Reviewing mutations in a minibinder against UPF0122 protein D3P08_15680

The target is UPF0122 protein D3P08_15680 from Paenibacillaceae.

Target sequence: MKENEPDALARTTRINLLFDFYESLLTEKQRTILTYYYHDDFSLGEIASEFGISRQAVYDNIKRAEGALESYEEKLSLLEKHERLMRLADKLEQDVNAIVTNEWDKRSLIEAIGQFRAAEGTAKEGGESSWQHLKA

Starting binder sequence: MTKREAIARAYGAILSRLREANREQFEEIGAMVDDPEAVERILERLERSERRLARLVRLALRLA

A model of the two together, with the target as the first chain:
Amino acid sequence: MKENEPDALARTTRINLLFDFYESLLTEKQRTILTYYYHDDFSLGEIASEFGISRQAVYDNIKRAEGALESYEEKLSLLEKHERLMRLADKLEQDVNAIVTNEWDKRSLIEAIGQFRAAEGTAKEGGESSWQHLKA
Amino acid sequence: MTKREAIARAYGAILSRLREANREQFEEIGAMVDDPEAVERILERLERSERRLARLVRLALRLA
Repeated sequence: MKENEPDALARTTRINLLFDFYESLLTEKQRTILTYYYHDDFSLGEIASEFGISRQAVYDNIKRAEGALESYEEKLSLLEKHERLMRLADKLEQDVNAIVTNEWDKRSLIEAIGQFRAAEGTAKEGGESSWQHLKA
Repeated sequence: MTKREAIARAYGAILSRLREANREQFEEIGAMVDDPEAVERILERLERSERRLARLVRLALRLA
């Protein structure tokens, strides 16, 4: 709300990734409210009706849940480690292009690096792509 | 040092650091959360990531 569209997208992306990493550490209430808001795309009003509370109270609950996610990231750095793994995949792709000379082997390895990226960051199990594609 | 040895040393060191960090985080998570199933799920995710990277590195070394 306070941020421009690109900044809002970046923050939403970050929160979705944090939720992916840390949802098992949240309370059931926090997990449910974030699922409605981010996963199921419910409005604050729709969530308010579901919980029998005001829209302001829903907003406050979402912000507290987001704060909990950020607190876990401050201590555990799982998202930061994931981002580092993505950068390692980029570097390995560069190293492959410099070192491996057989074009079939090079293509094979680049495909495997792509599959690694998908499994780490964009697959259903732990990826932002799973959130966006499924909306579920 | 050959190019293959440089890759093996660089990514071997990264894998070793990842394993050590996961071990350290087990204590921190346990101190923050009184839910052993939640702790186990996070650790399994971390170990899965490490195994994926190790497989990728082995493939790269085989092809280099």

All structures and binding outcomes described here are computational predictions, and none has been measured.

Round 1 makes I29L in the binder's second helix and is predicted to be neutral. Isoleucine rests against target L76, and leucine keeps that contact while also reaching target L25. This hydrophobic patch appears to accept either shape. The starting design remains the template, meaning the best design so far, on which each new round is built.

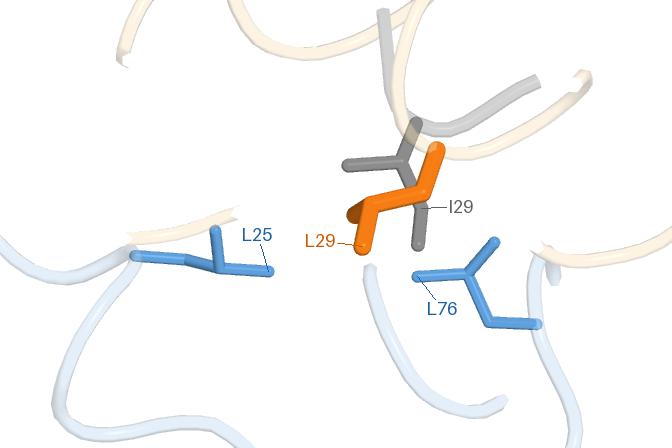
I29L beside target L25 and L76, with the old side chain in gray, the new one in orange and target residues in blue. Dashes in these pictures mark polar contacts in a single prediction; some don't hold up in repeat predictions, and the text doesn't count them.

Round 2 pairs Y11F in the first helix with A64Q at the binder's C-terminus, and predicted affinity falls sharply. Binder Y11 lies against target L92 and hydrogen bonds to its backbone and to target D95, while binder A64 touches target I99. The variant has no reliably modelled pose. Losing the tyrosine hydroxyl or enlarging the terminal residue could each matter, and this round alone cannot separate them. Neither is kept.

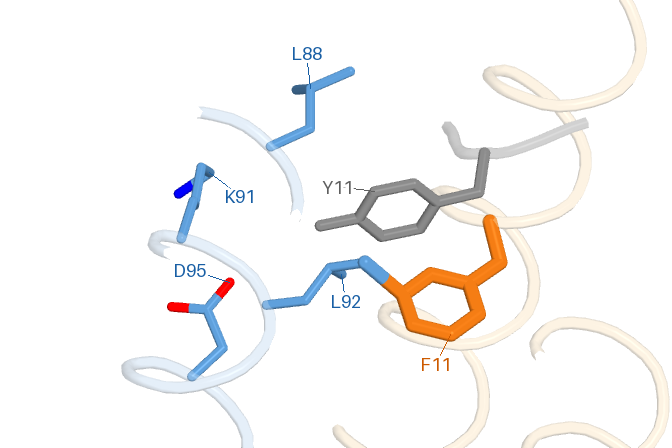
Y11F with target L88, K91, L92 and D95.

In round 3, Q25F in the second helix is predicted to destabilize the complex severely. The glutamine touches target L76 and hydrogen bonds to the L76 backbone and to target K81. Phenylalanine is bulkier and its side chain can make neither bond, which may be why no dependable binding arrangement emerges. The template is unchanged.

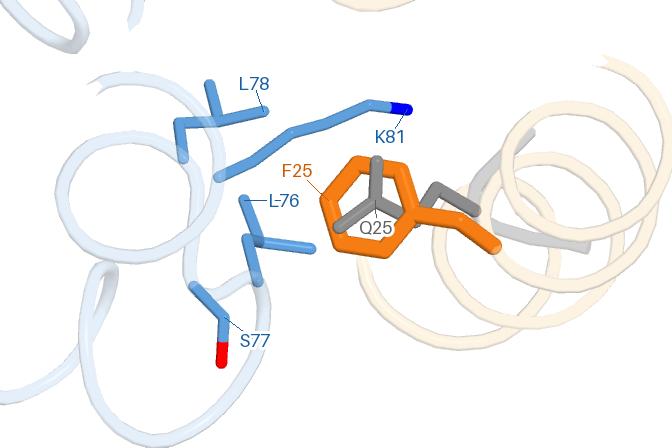
Q25F with target L76, S77, L78 and K81.

Round 4 tries A60Q in the third helix, and the variant is predicted to bind far worse. The alanine's methyl group sits against target L109. Glutamine's contacts cannot be assigned with confidence, but a long polar side chain is plausibly a poor fit for a close, nonpolar contact. Alanine stays.

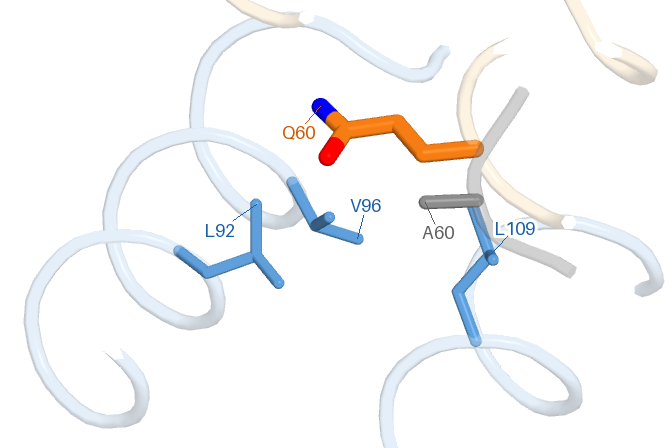
A60Q with target L92, V96 and L109.

Round 5 introduces K3L near the start of the first helix and leaves predicted affinity about where it was. Both side chains lean on target I99, so the hydrocarbon stretch of lysine may already supply what leucine offers. Elsewhere, binder F26 and I29 gain contacts with target L76 and Y72, respectively, while binder I7 loses target I99 and binder Y11 loses target L92. The mutation is not carried forward.

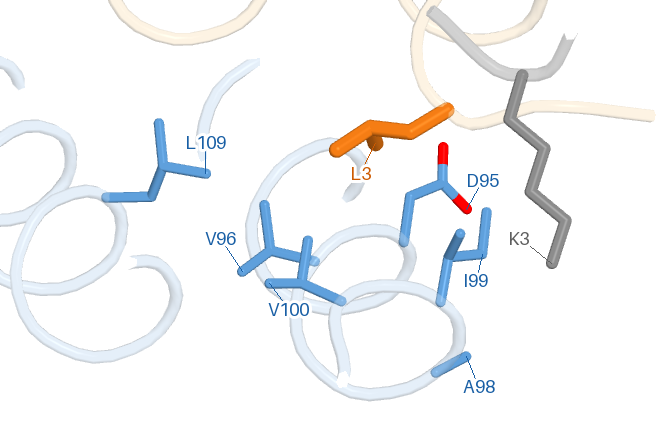
K3L with target I99 and its neighbors, including D95, V96, A98 and V100.

L56F, in the third helix, is the mutation in round 6, and it is predicted to be strongly deleterious. The leucine nestles among target L92, A112, I113 and F116. Phenylalanine is also hydrophobic, yet the variant cannot be placed reliably on the target, which suggests that this pocket selects for size and shape too. The template keeps leucine.

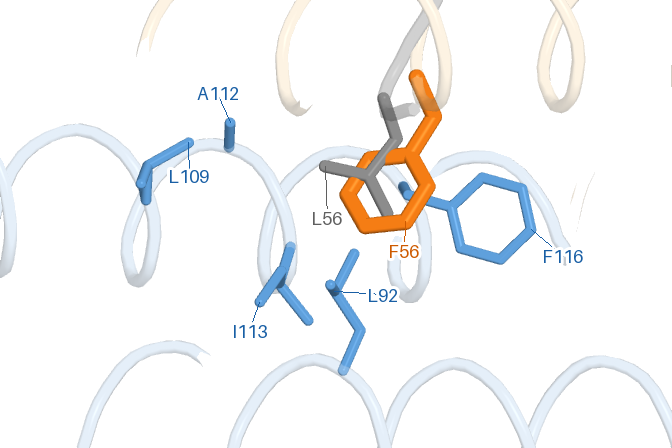
L56F among target L92, L109, A112, I113 and F116.

Round 7 makes Y11F alone, which is predicted to diminish binding greatly. The ring remains, but the hydroxyl available for hydrogen bonds to target D95 and the target L92 backbone is gone, and the pose becomes uncertain. Those bonds probably help anchor the first helix. Y11F is discarded; it is sufficient to explain the loss in round 2, though the effect of A64Q remains unknown.

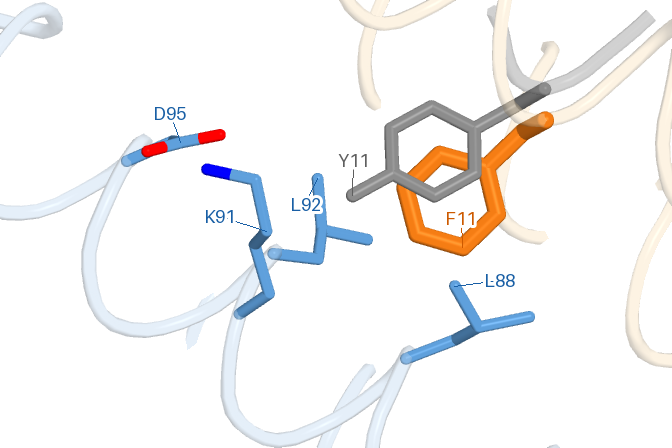
Y11F with target L88, K91, L92 and D95.

With L56E in round 8, predicted affinity falls steeply. A carboxylate replaces the leucine enclosed by target L92, A112, I113 and F116. No trustworthy pose results, but the likely cost is stripping water from a charge in a pocket that offers it no partner. The mutation is dropped.

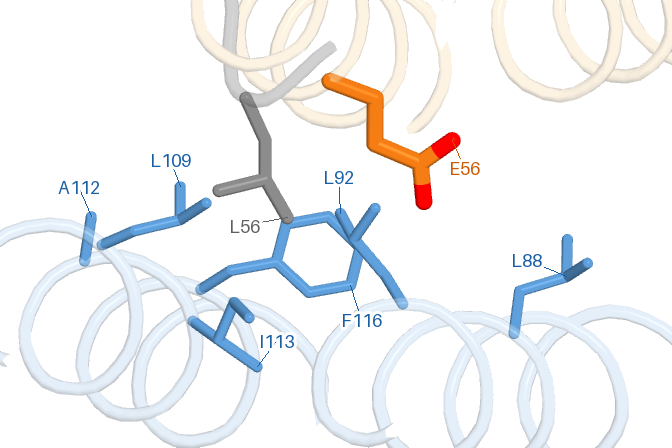
L56E, with the variant laid onto the earlier design's pose, among target L88, L92, L109, A112, I113 and F116.

Round 9 combines E28Q in the second helix with A60G in the third, and the pair is predicted to destabilize the complex greatly. Binder E28 only grazes target K75, whereas binder A60 rests on target L109. The variant's contacts are unresolved. Glycine removes the contacting methyl group and tends to weaken helices, while E28Q removes a negative charge near a lysine. Either could contribute, and neither is retained.

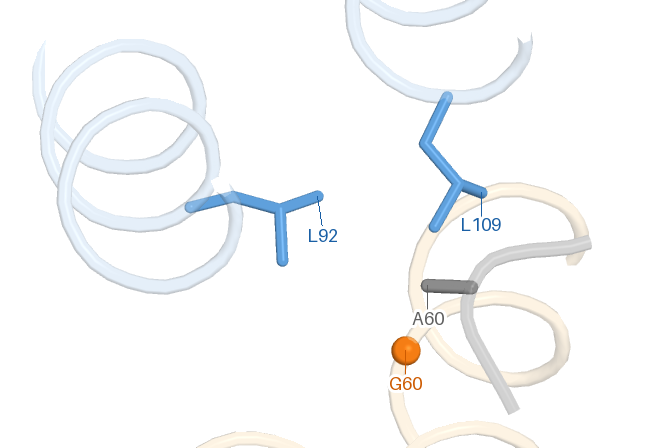
A60G with target L92 and L109.

In round 10, the binder carrying Y11F and L56V is predicted to bind much worse. It lacks the hydroxyl that faces target D95, offers a shorter side chain to the pocket around target I113 and F116, and settles into no convincing pose. Because Y11F alone already causes a large predicted loss, this says little about valine at position 56. The template stands.

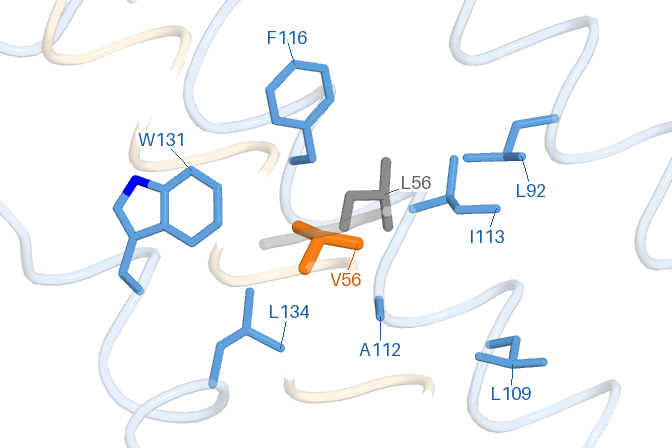
L56V with target residues including L92, L109, A112, I113 and F116.

Round 11 makes L18I in the first helix, and predicted affinity rises sharply. Leucine only brushes target L85, whereas isoleucine sits against both R84 and L85 of the target. Isoleucine branches closer to the backbone, which may put its bulk where this surface can use it.

Other contacts shift as well. Binder I29, V39 and V57 pick up target K75, L25 and L92, respectively, while binder A38 leaves target S24, binder L56 leaves target L92, and binder R45 loses its hydrogen bond to the target D20 backbone. Part of the gain may therefore come from a reseating of the whole binder. L18I enters the template.

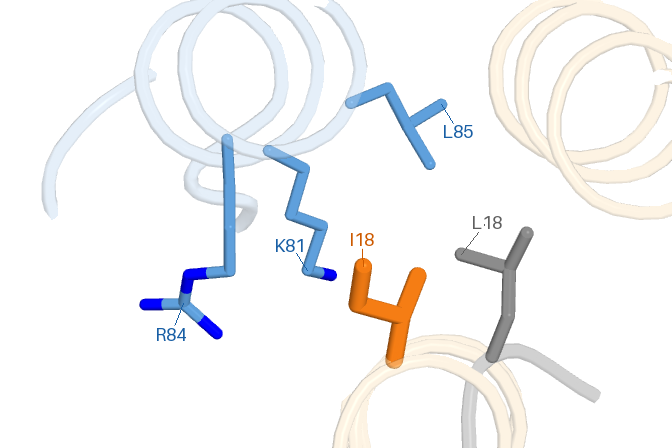
L18I with target K81, R84 and L85.

Round 12 adds M32E in the second helix and is predicted to boost binding. The methionine, which lay against target Y72 and K75 in the starting design, only skims K75 in the current template, and glutamate makes no persistent target contact. Local contacts therefore do not explain the gain. The effect may be indirect: binder I18 and E20 gain backbone hydrogen bonds to target K81, and I18 also settles against that lysine, although binder V39 loses target L25. M32E joins L18I in the template.

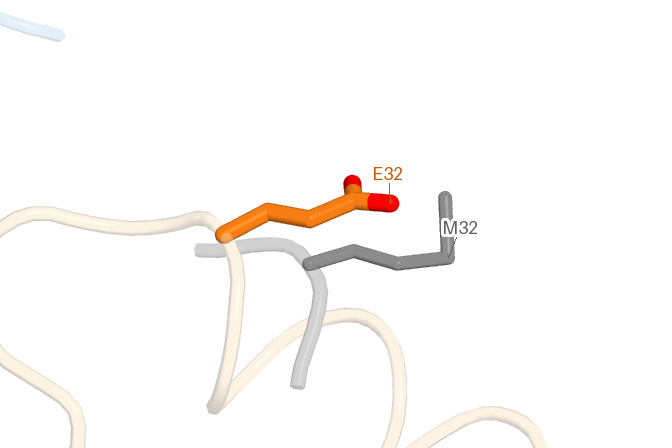
M32E, with the old binder laid onto the new pose and no target residue close enough to be drawn.

Round 13 brings together L15I in the first helix and L53V in the third, a combination predicted to be highly deleterious. Binder L15 meets target L88, and binder L53 fits among target L85, L88, A89 and F116. The variant's placement is too uncertain to interpret. Valine may underfill that site, and both replacements are beta-branched and less suited to a helix than leucine, but neither can be singled out. Both leucines stay.

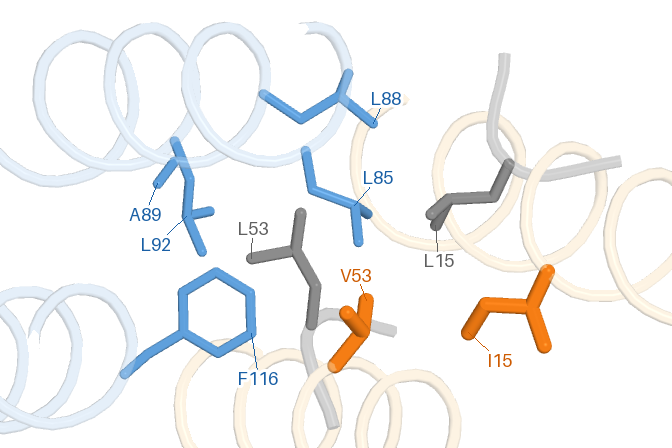
L53V and L15I with target L85, L88, A89, L92 and F116.

Round 14 combines Q25N in the second helix with E50A in the third and is predicted to be beneficial. In the current template, binder Q25 touches target K75 without its original hydrogen bonds. The shorter asparagine keeps that contact and adds a hydrogen bond to the K75 backbone, while binder E28 gains a salt bridge with the same lysine. Binder position 50 has only marginal contact with target L85 before and after.

The new polar contacts are a plausible explanation, consistent with the predicted loss on removing the amide in Q25F. However, alanine also favors a helix and removes a charge near a target leucine, so the credit cannot be divided. Both mutations enter the template.

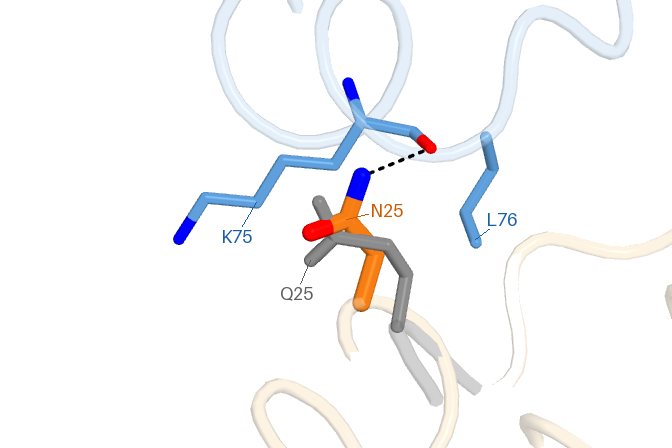
Q25N with target K75 and L76.

In round 15, L63I at the end of the third helix leaves predicted affinity essentially unchanged. Leucine contacts target D105, L109 and L134, and isoleucine keeps D105 and L109. The contact with L134, near the target's C-terminus, seems to add little. The template retains leucine.

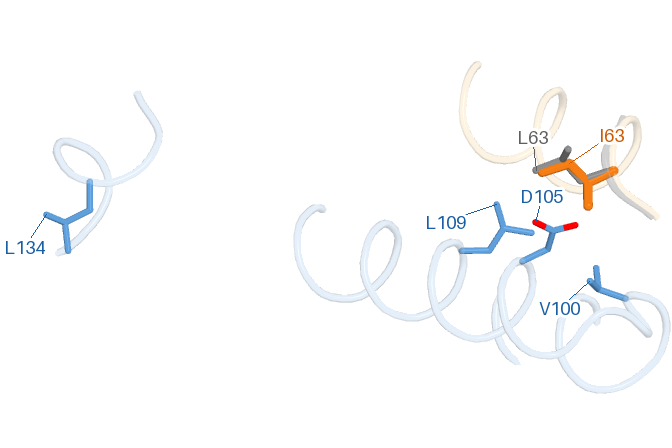
L63I with target V100, D105, L109 and L134.

Round 16 tests L53Y, which is predicted to diminish binding severely. In this template the leucine contacts target L88, A89 and F116; tyrosine keeps L88 and F116 but trades A89 for L85. Binder L15 loses target L88, and binder I18 loses both its contact with target R84 and its backbone hydrogen bond to target K81. The larger ring may push this part of the first helix out of place. New contacts from binder K3 and I7 to target I99, and from binder R52 to target A119, apparently do not compensate. The mutation is set aside.

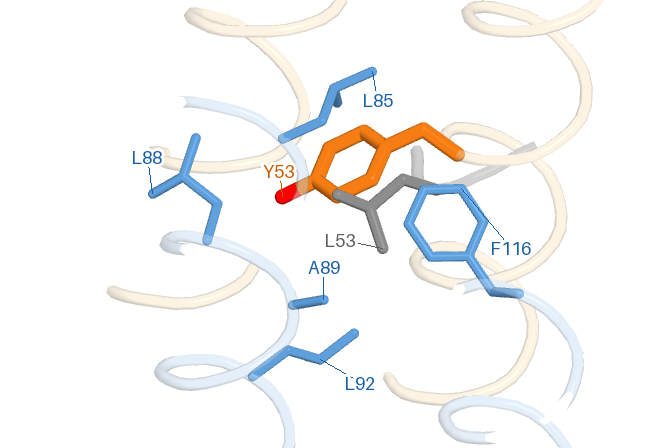
L53Y with target L85, L88, A89, L92 and F116.

Round 17 makes L56D, and predicted affinity falls by a wide margin. The template's leucine lies against target A112 and I113, while the variant yields no credible pose. Aspartate is short, charged and unfavorable in a helix. Taken with the phenylalanine and glutamate results, this suggests a site that needs both leucine's nonpolar character and its shape. Leucine is kept.

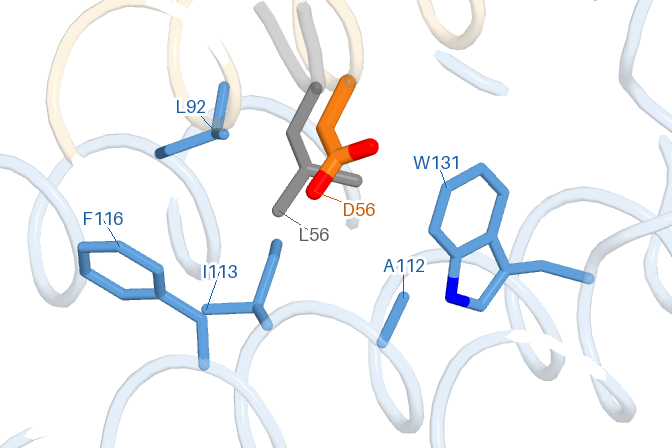
L56D, with the variant laid onto the earlier design's pose, near target L92, A112, I113, F116 and W131.

In round 18, L59A in the third helix is predicted to be neutral. Leucine rests on target L109, which alanine scarcely reaches. Binder A60 and L63 also contact L109 in the template, perhaps making a large side chain at position 59 dispensable. The mutation is not adopted.

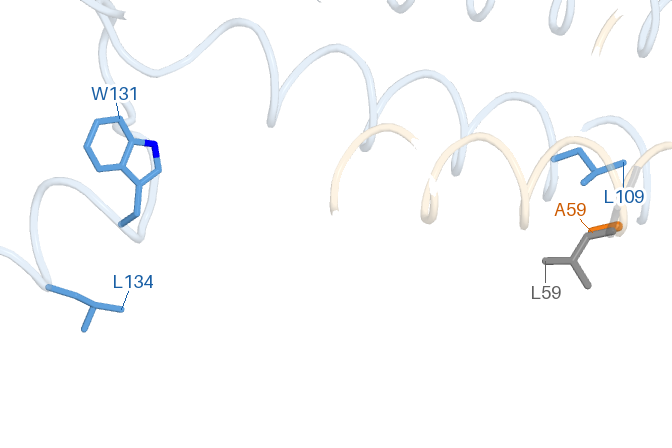
L59A with target L109, W131 and L134.

The best design overall is the template from round 14, carrying L18I, Q25N, M32E and E50A. It is predicted to bind far better than the starting design, and its interface is modelled with confidence.

Final binder sequence: MTKREAIARAYGAILSRIREANRENFEEIGAEVDDPEAVERILERLERSARRLARLVRLALRLA

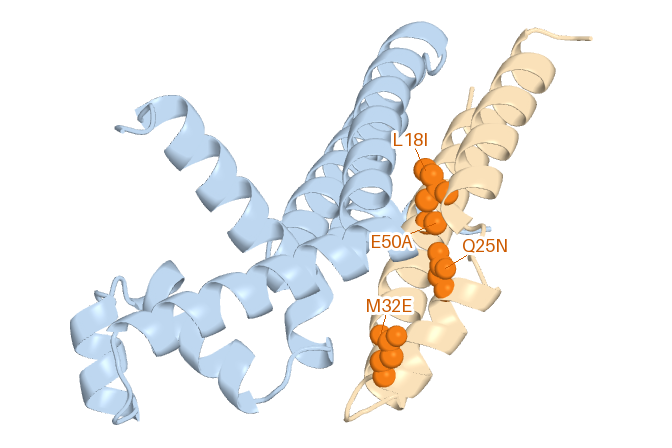
The whole final complex, with the target in pale blue, the binder in pale orange and the side chains that differ from the start as orange spheres.

The predictions favor a binder that covers the target's hydrophobic helical surface with closely fitted aliphatic side chains. That means isoleucine at binder position 18 against target K81, R84 and L85, leucine at 53 against target L88, A89 and F116, leucine at 56 against target A112 and I113, and alanine at 60 against target L109. Leucine at 15, facing target L88, is the cautious choice, although it was changed only as part of a pair.

Among the polar positions, the predictions favor tyrosine at binder position 11, with its hydrogen bonds to target D95 and the nearby backbone. They also support asparagine at 25 together with alanine at 50, a combination in which binder N25 and E28 both engage target K75, and glutamate at 32, whose benefit appears indirect. Binder positions 3, 29, 59 and 63 each tolerate the one substitution tried, without a predicted gain. The changes to avoid are removing the hydroxyl at 11, placing aromatic bulk at 25, 53 or 56, putting an acidic side chain at 56, and introducing a long polar one at 60.